Tuning an antibody against a DUF721 domain-containing protein

The target is a DUF721 domain-containing protein from a Bacteroidota bacterium: MSDIKPLGKVLEDLLQMYRLKSKVNEVNLTRDWEAIVGPLIAKKTEKIVLKNGVLHITISSAPLKQELRYSKDQILSLIEERFGKGYVTGLEVH

The starting antibody Fv, with its heavy chain (HC) and light chain (LC) each numbered sequentially, is: VH: EVQLVESGGGLVQPGGSLRLSCVASGFTSDDADMNWVRQAPGKGLEWLSYINADGTLIYYADSVKGRFTISRDNAKNSMYLQMNSLRAEDTAVYYCVRSTIEDNEQGQLEYEESWGQGTLVTVSS VL: DIVMTQSPLSLPVTPGEPASISCRSSQSLLNGSFQYLDWYLQKPGQSPQLLIYLASTRASGVPDRFSGSGSGTDFTLKISRVEAEDVGVYYCMQSFSPKTFGQGTRLEIK

This is the structural model for those sequences.
Amino acid sequence: MSDIKPLGKVLEDLLQMYRLKSKVNEVNLTRDWEAIVGPLIAKKTEKIVLKNGVLHITISSAPLKQELRYSKDQILSLIEERFGKGYVTGLEVH
Amino acid sequence: EVQLVESGGGLVQPGGSLRLSCVASGFTSDDADMNWVRQAPGKGLEWLSYINADGTLIYYADSVKGRFTISRDNAKNSMYLQMNSLRAEDTAVYYCVRSTIEDNEQGQLEYEESWGQGTLVTVSS
Amino acid sequence: DIVMTQSPLSLPVTPGEPASISCRSSQSLLNGSFQYLDWYLQKPGQSPQLLIYLASTRASGVPDRFSGSGSGTDFTLKISRVEAEDVGVYYCMQSFSPKTFGQGTRLEIK
């Protein structure tokens, strides 16, 4: 019985490393959130989740939800400037 | 119509300790941020410390970090400032400050802020 | 820490005339569409009171003769017609953490 060096095992290892990196990135984004979005949006942010490269932000204020949506490209640029390219691929506001 | 009353000020020697209290009345919201601000006699305003509504986020000015501790007890509508290792330059009127930001009925942001009357702390030999 | 610099530090005014107070920050206070700059008035013998928040929005109960403007690092508080009750010390403050105040501008009737 030879051990097929399985694409499935390689894929599992890559997925696990991706999940670990995603969690580290989420922690760093949470730590620096006020610096990225300002004190007003940060005050009303209830949840920050990074999933599949997309940052999911839950905001308890309707006008601040709209502010963050309108500032999406600016926020993604700030994240890229602070943490590097590919850190986050999108932003969704809930 | 929130009212804030500070207490616990007084005369203390250098190296001593005091605990300031701030009691809020006339409000029902638990989503208020609280700050301490001081003003030395004849001088300007200096921000000292911040605590968010649930007490999970706390900041200090460098001038007081390690000596002062902010805390709150939401069941008593109270905020505290424990001041240790007091110095002559800590002599000031100490204000508590309460702030909220909420959506109003028109879906617009409304920022509100209340200041107490202040309590005098004198640090002198 | 963001340094806030006010000018003038002393402002004698004639009642009925306009007044203007300048505030400059050591770095931009803009984030998104908000300018994180507040103005306060401390009348003689009183606690400070909020006049203007987010650079240009009047706090509740503040007369419309007070207005705030500016962006980035340069901000201005204007009083269109000074009244006797406007006497006191005006402070600007930036509201990022840690918060910092300007040194104050004393407005007096001459």

All structures and binding outcomes described here are computed predictions, and none has been measured.

Round 1. What happens when HC L109A shortens a side chain in CDR-H3?

Result: Predicted binding is weaker, and the change is dropped. HC Leu109 rests against the target's Pro63 and Leu64, whereas alanine reaches only Leu64. The salt bridge between HC Glu102 and target Lys44 also disappears. Leucine's bulk probably covers this nonpolar patch and helps hold the rest of the loop in place.

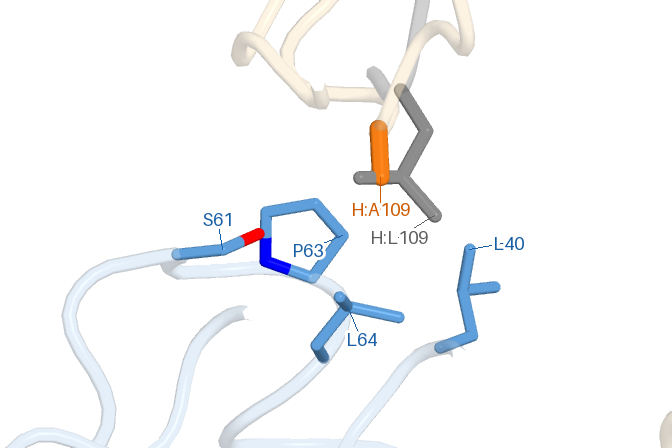
HC L109A near target Leu40, Ser61, Pro63 and Leu64, with the old side chain gray, the new one orange and target residues blue, as in all the close-ups. The close-ups each come from a single predicted structure, whose polar contacts are dashed; some don't hold up in repeat predictions, and the text doesn't count them.

Round 2. How does the design respond to HC D103I in CDR-H3 together with LC S95T in CDR-L3?

Result: The modelled interface deteriorates sharply, and neither change is kept. HC Asp103 hydrogen-bonds to target Ser61 and the backbone of Ala62 while lying against Pro63. LC Ser95 only grazes target Pro39. The variant cannot be placed reliably on the target, so its contacts are unknown. Isoleucine's side chain cannot form hydrogen bonds, which makes it the likelier cause, though the pair leaves this unproven.

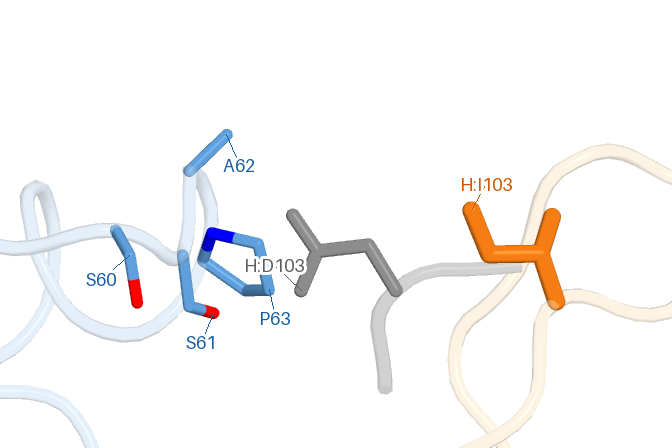
HC D103I, overlaid on the earlier design's pose, with target Ser60, Ser61, Ala62 and Pro63.

Round 3. What comes of pairing HC A32P in CDR-H1 with LC S97H in CDR-L3?

Result: The pair is predicted to be neutral and is not adopted. HC Ala32 brushes target Lys43, and proline makes no lasting contact. LC Ser97 hydrogen-bonds to target Glu34 through its backbone and side chain. Histidine keeps a side-chain bond but loses the backbone one, while HC Tyr59 gains a bond to Glu34. This looks like an even exchange of partners around the same carboxylate.

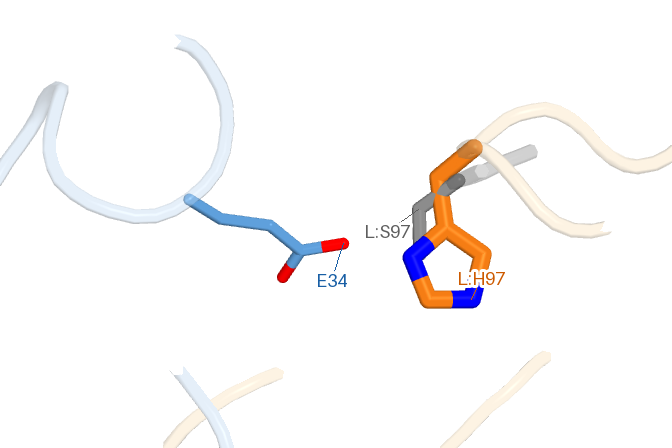
LC S97H beside target Glu34.

Round 4. What is the effect of LC S33K in CDR-L1 combined with LC L54F in CDR-L2?

Result: The combination is predicted to be deleterious and is set aside. LC Ser33 bonds to target Glu67 through both backbone and hydroxyl. Lysine retains the backbone bond and lies against Glu67, but forms no salt bridge despite the opposite charges. LC Phe54 touches target Leu40, as the leucine does. Either the lost hydroxyl bond or the bulkier ring could be responsible.

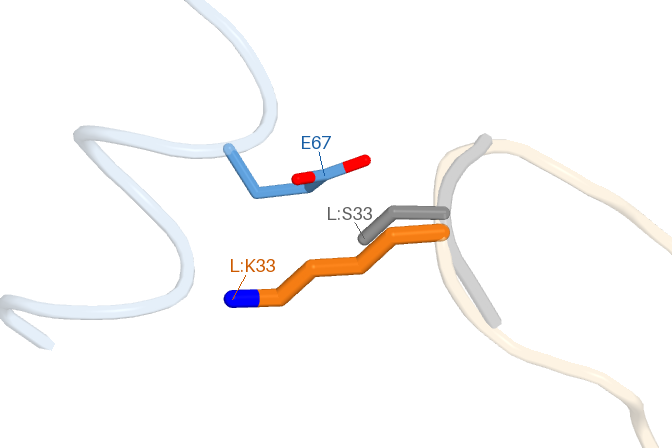
LC S33K beside target Glu67.

Round 5. What does lengthening an acidic side chain in CDR-H1 with HC D31E do?

Result: Predicted binding is about the same, so aspartate stays. HC Asp31 sits at the fringe of target Lys43 and Lys44. With glutamate there is a hydrogen bond from the binder's backbone to Lys43, but the longer side chain finds no salt bridge, which may be why it adds little.

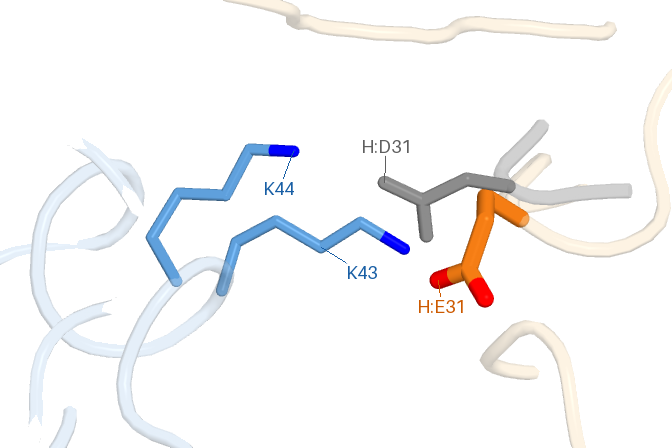
HC D31E near target Lys43 and Lys44.

Round 6. How do HC D33E in CDR-H1 and LC Y36N in CDR-L1 fare together?

Result: Predicted binding is far weaker, and both are discarded. HC Asp33 forms a salt bridge with target Lys43, and the ring of LC Tyr36 covers target Gly38, Pro39 and Leu40. No dependable bound arrangement emerges for the variant. Glutamate may put the charge too far out, and asparagine is too small and polar to replace a ring's packing, but their effects cannot be separated.

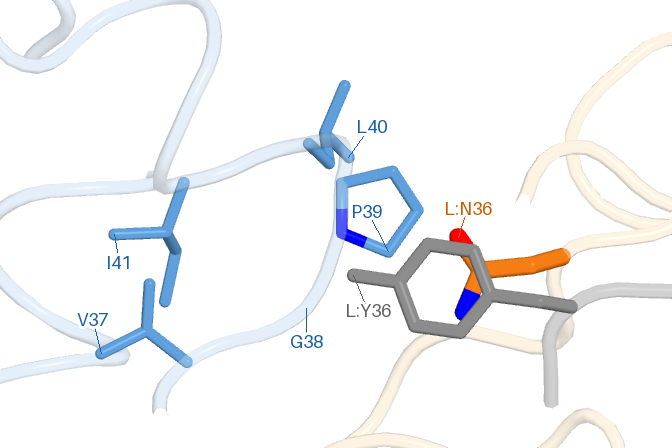
LC Y36N with target Val37, Gly38, Pro39, Leu40 and Ile41.

Round 7. What about HC Q108V in CDR-H3 alongside LC Y36F in CDR-L1?

Result: This pair is predicted to be strongly deleterious and is rejected. HC Gln108 has no stable contact with the target, and phenylalanine preserves the ring that LC Tyr36 lays over target Gly38, Pro39 and Leu40. Even so, the variant's placement is uncertain, and the known contacts do not explain why. The tyrosine hydroxyl may matter, or the branched valine may reshape CDR-H3.

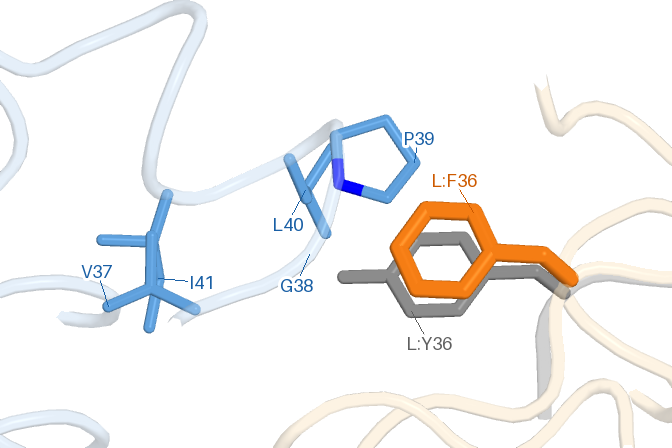
LC Y36F, overlaid on the earlier design's pose, with target Val37 through Ile41.

Round 8. What follows from HC D33R in CDR-H1 plus LC S97Q in CDR-L3?

Result: The modelled interface deteriorates greatly, so the starting sequence remains the best design so far. The variant has no trustworthy position on the target. Arginine puts a positive charge where HC Asp33 pairs with target Lys43, so repulsion is plausible, although glutamine may also disturb the bonds from LC Ser97 to target Glu34. Together with round 6, this suggests that both length and charge matter at HC position 33, but neither round tests it alone.

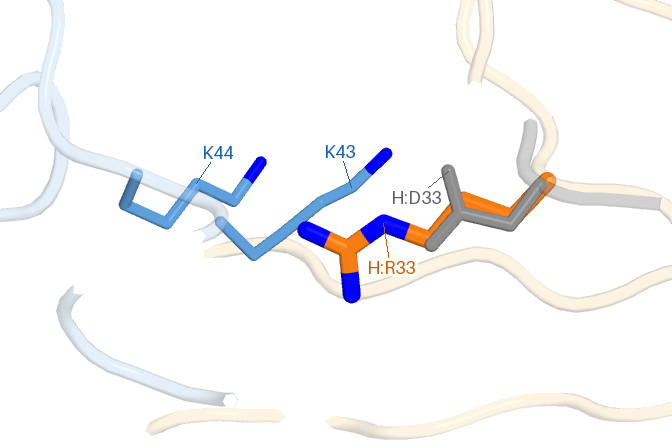
HC D33R, overlaid on the earlier design's pose, with target Lys43 and Lys44.

Round 9. How does the design take HC L57K in CDR-H2 with HC I101V in CDR-H3?

Result: Predicted binding is stronger, and both changes are carried forward. HC Leu57 makes no consistent contact, whereas lysine forms a salt bridge with target Glu34. HC Tyr59 also bonds to Glu34, while LC Ser97 lets go of it. HC Val101 keeps the isoleucine's backbone hydrogen bond to target Lys44, but its packing moves from Lys43 and Lys44 to Leu40 and Lys43. HC Leu109 now reaches target Leu40 as well. The new charge pair is an appealing explanation, though the repacking may contribute too.

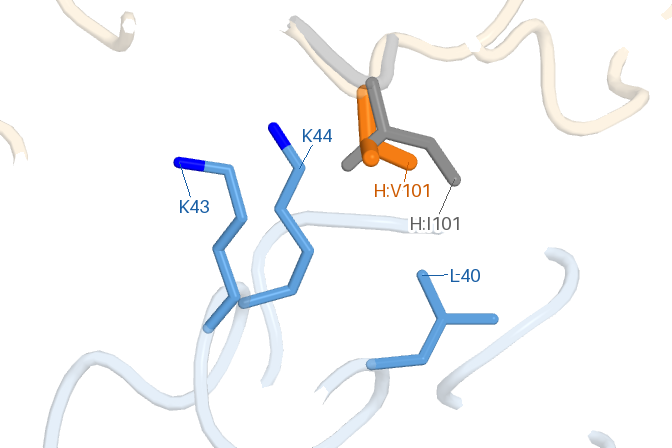
HC I101V with target Leu40, Lys43 and Lys44.

Round 10. What happens when HC L109S puts a small polar residue into CDR-H3?

Result: The change is predicted to be highly deleterious, and leucine is retained. Serine gains a hydrogen bond to target Ser61 and still touches Leu64, but gives up Leu40 and Pro63. The salt bridges from HC Lys57 to target Glu34 and from HC Glu102 to target Lys44 are lost too. As with alanine in round 1, a small residue here seems to loosen the interface well beyond its own neighbours.

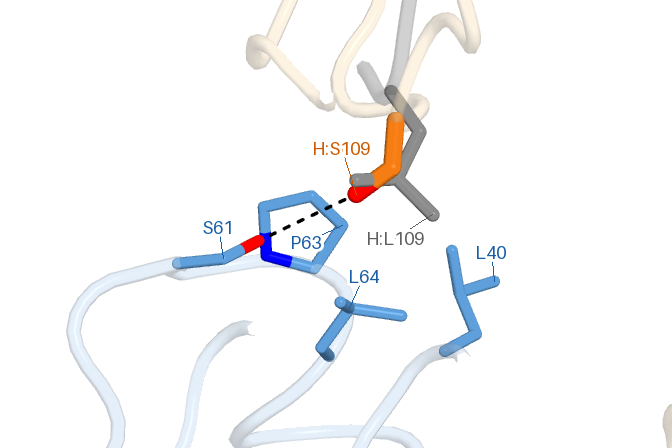
HC L109S with target Leu40, Ser61, Pro63 and Leu64.

Round 11. What does LC F96L, trading a ring for a branched chain in CDR-L3, do?

Result: The modelled interface is about as good as before, and the change is not taken up. Leucine sits against target Pro39 just as phenylalanine does, suggesting that either nonpolar side chain serves. Elsewhere, HC Tyr111 gains contact with target Leu40, while LC Asn31 loses its hold on target Val37 and the Ile36 backbone. These shifts may cancel.

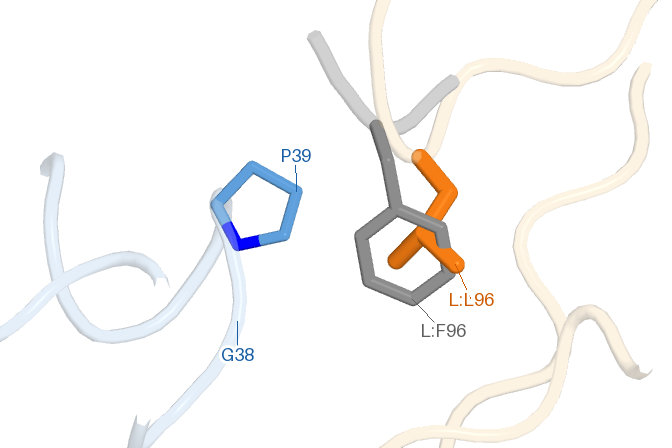
LC F96L beside target Gly38 and Pro39.

Round 12. What is the effect of adding a hydroxyl in CDR-H2 with HC A53S?

Result: It is predicted to be neutral, and the best design so far stands. Neither alanine nor serine makes a persistent contact with the target, so the hydroxyl apparently has no partner across the interface.

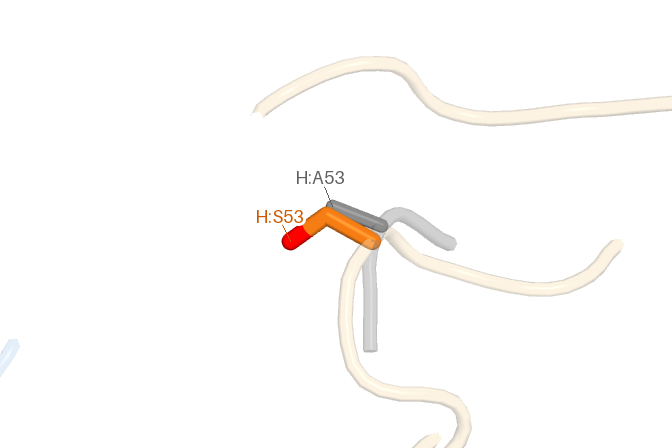
HC A53S, with no target residue near enough to be drawn.

Round 13. How do HC D103Y in CDR-H3 and LC F34T in CDR-L1 work out together?

Result: Predicted binding is much weaker, and neither is kept. Tyrosine replaces the compact carboxylate that bonds to target Ser61 and the Ala62 backbone. Threonine removes the ring that lies against target Leu40, Leu64 and Glu67. The variant settles into no reliable complex, and either loss might be enough. With round 2, this is consistent with a need for aspartate at HC position 103.

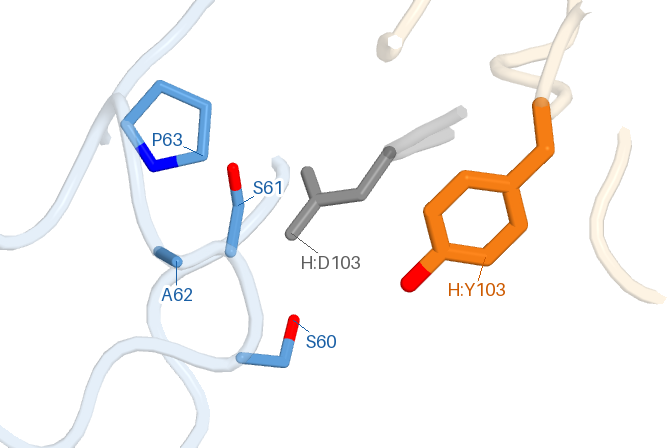
HC D103Y, overlaid on the earlier design's pose, with target Ser60, Ser61, Ala62 and Pro63.

Round 14. What comes of HC A53D in CDR-H2 together with LC N31K in CDR-L1?

Result: The pair is predicted to be beneficial, and both join the best design so far. LC Asn31 bonds to the backbone of target Ile36 and touches Val37. Lysine keeps these contacts, adds a bond to the backbone of Ala35 and lies along Ile36. Its long, positive side chain probably suits the carbonyls exposed at the end of this target helix. HC Asp53, like the alanine, shows no steady contact in this model, and HC Val101 slips away from target Lys43. The contacts point toward the lysine, but a longer-range attraction from the aspartate cannot be excluded.

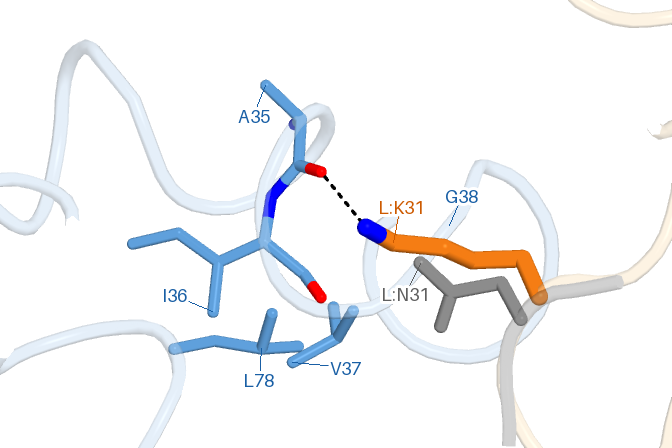
LC N31K with target Ala35, Ile36, Val37, Gly38 and Leu78.

Round 15. What happens when LC G32L gives a glycine in CDR-L1 a side chain?

Result: The modelled interface improves, and the change is kept. LC Gly32 only skims target Glu67 and Gln74, while leucine nestles against Val37, Gln74 and Ile75. LC Phe34 also gains contact with target Ile41, and HC Tyr111 with target Leu40. Because the change comes alone, the gain belongs to it, most likely because leucine fills a largely nonpolar space between target helices.

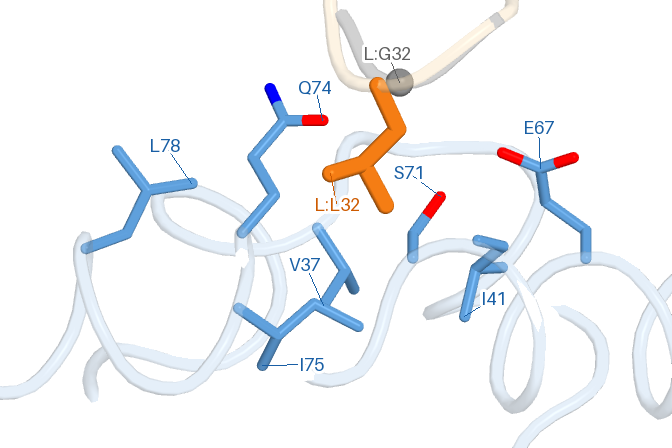
LC G32L with target Val37, Ile41, Glu67, Ser71, Gln74, Ile75 and Leu78.

The best design overall carries HC A53D, L57K and I101V with LC N31K and G32L: VH: EVQLVESGGGLVQPGGSLRLSCVASGFTSDDADMNWVRQAPGKGLEWLSYINDDGTKIYYADSVKGRFTISRDNAKNSMYLQMNSLRAEDTAVYYCVRSTVEDNEQGQLEYEESWGQGTLVTVSS VL: DIVMTQSPLSLPVTPGEPASISCRSSQSLLKLSFQYLDWYLQKPGQSPQLLIYLASTRASGVPDRFSGSGSGTDFTLKISRVEAEDVGVYYCMQSFSPKTFGQGTRLEIK

Its predicted binding is far stronger than that of the starting design, and its interface is modelled with confidence. In this final model, HC Asp53 forms a salt bridge with target Lys43 that is not seen in round 14, a further reason not to credit that round to the lysine alone.

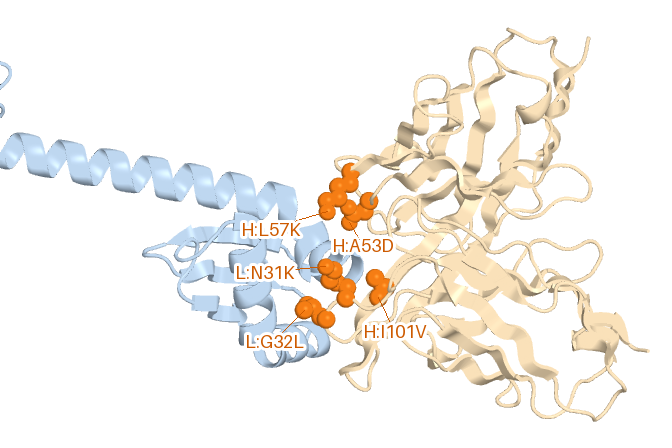
The whole final complex, with the target pale blue, the binder pale orange and the side chains that differ from the start as orange spheres.

What, then, does this target want from a binder? The predictions favor a nonpolar centre built around target Leu40. HC Leu109 spans Leu40, Pro63 and Leu64, with HC Val101, HC Tyr111 and the rings of LC Phe34 and LC Tyr36 also gathered on Leu40. Leucine at LC position 32 extends this cover to target Val37 and Ile75, and either phenylalanine or leucine at LC position 96 suits target Pro39. The evidence is cleanest for HC Leu109 and LC Leu32, which are tested by single changes.

Around that centre, the predictions favor matched charges and well-placed hydrogen bonds. The acids HC Asp33, Asp53 and Glu102 face target Lys43 and Lys44, while HC Lys57 and Tyr59 meet target Glu34. HC Asp103 bonds to target Ser61 and the Ala62 backbone, LC Ser33 offers a small hydroxyl to target Glu67, and LC Lys31 reaches the backbone of target Ala35.

The predictions disfavor small side chains at HC position 109. Less certainly, since the changes come in pairs, they disfavor replacing HC Asp33, HC Asp103, LC Ser33, LC Phe34 or LC Tyr36, in some cases even with a close chemical relative. An added hydrogen bond is not enough in itself: the predicted gains come when a new side chain reaches more of the target while the central packing and existing salt bridges stay in place.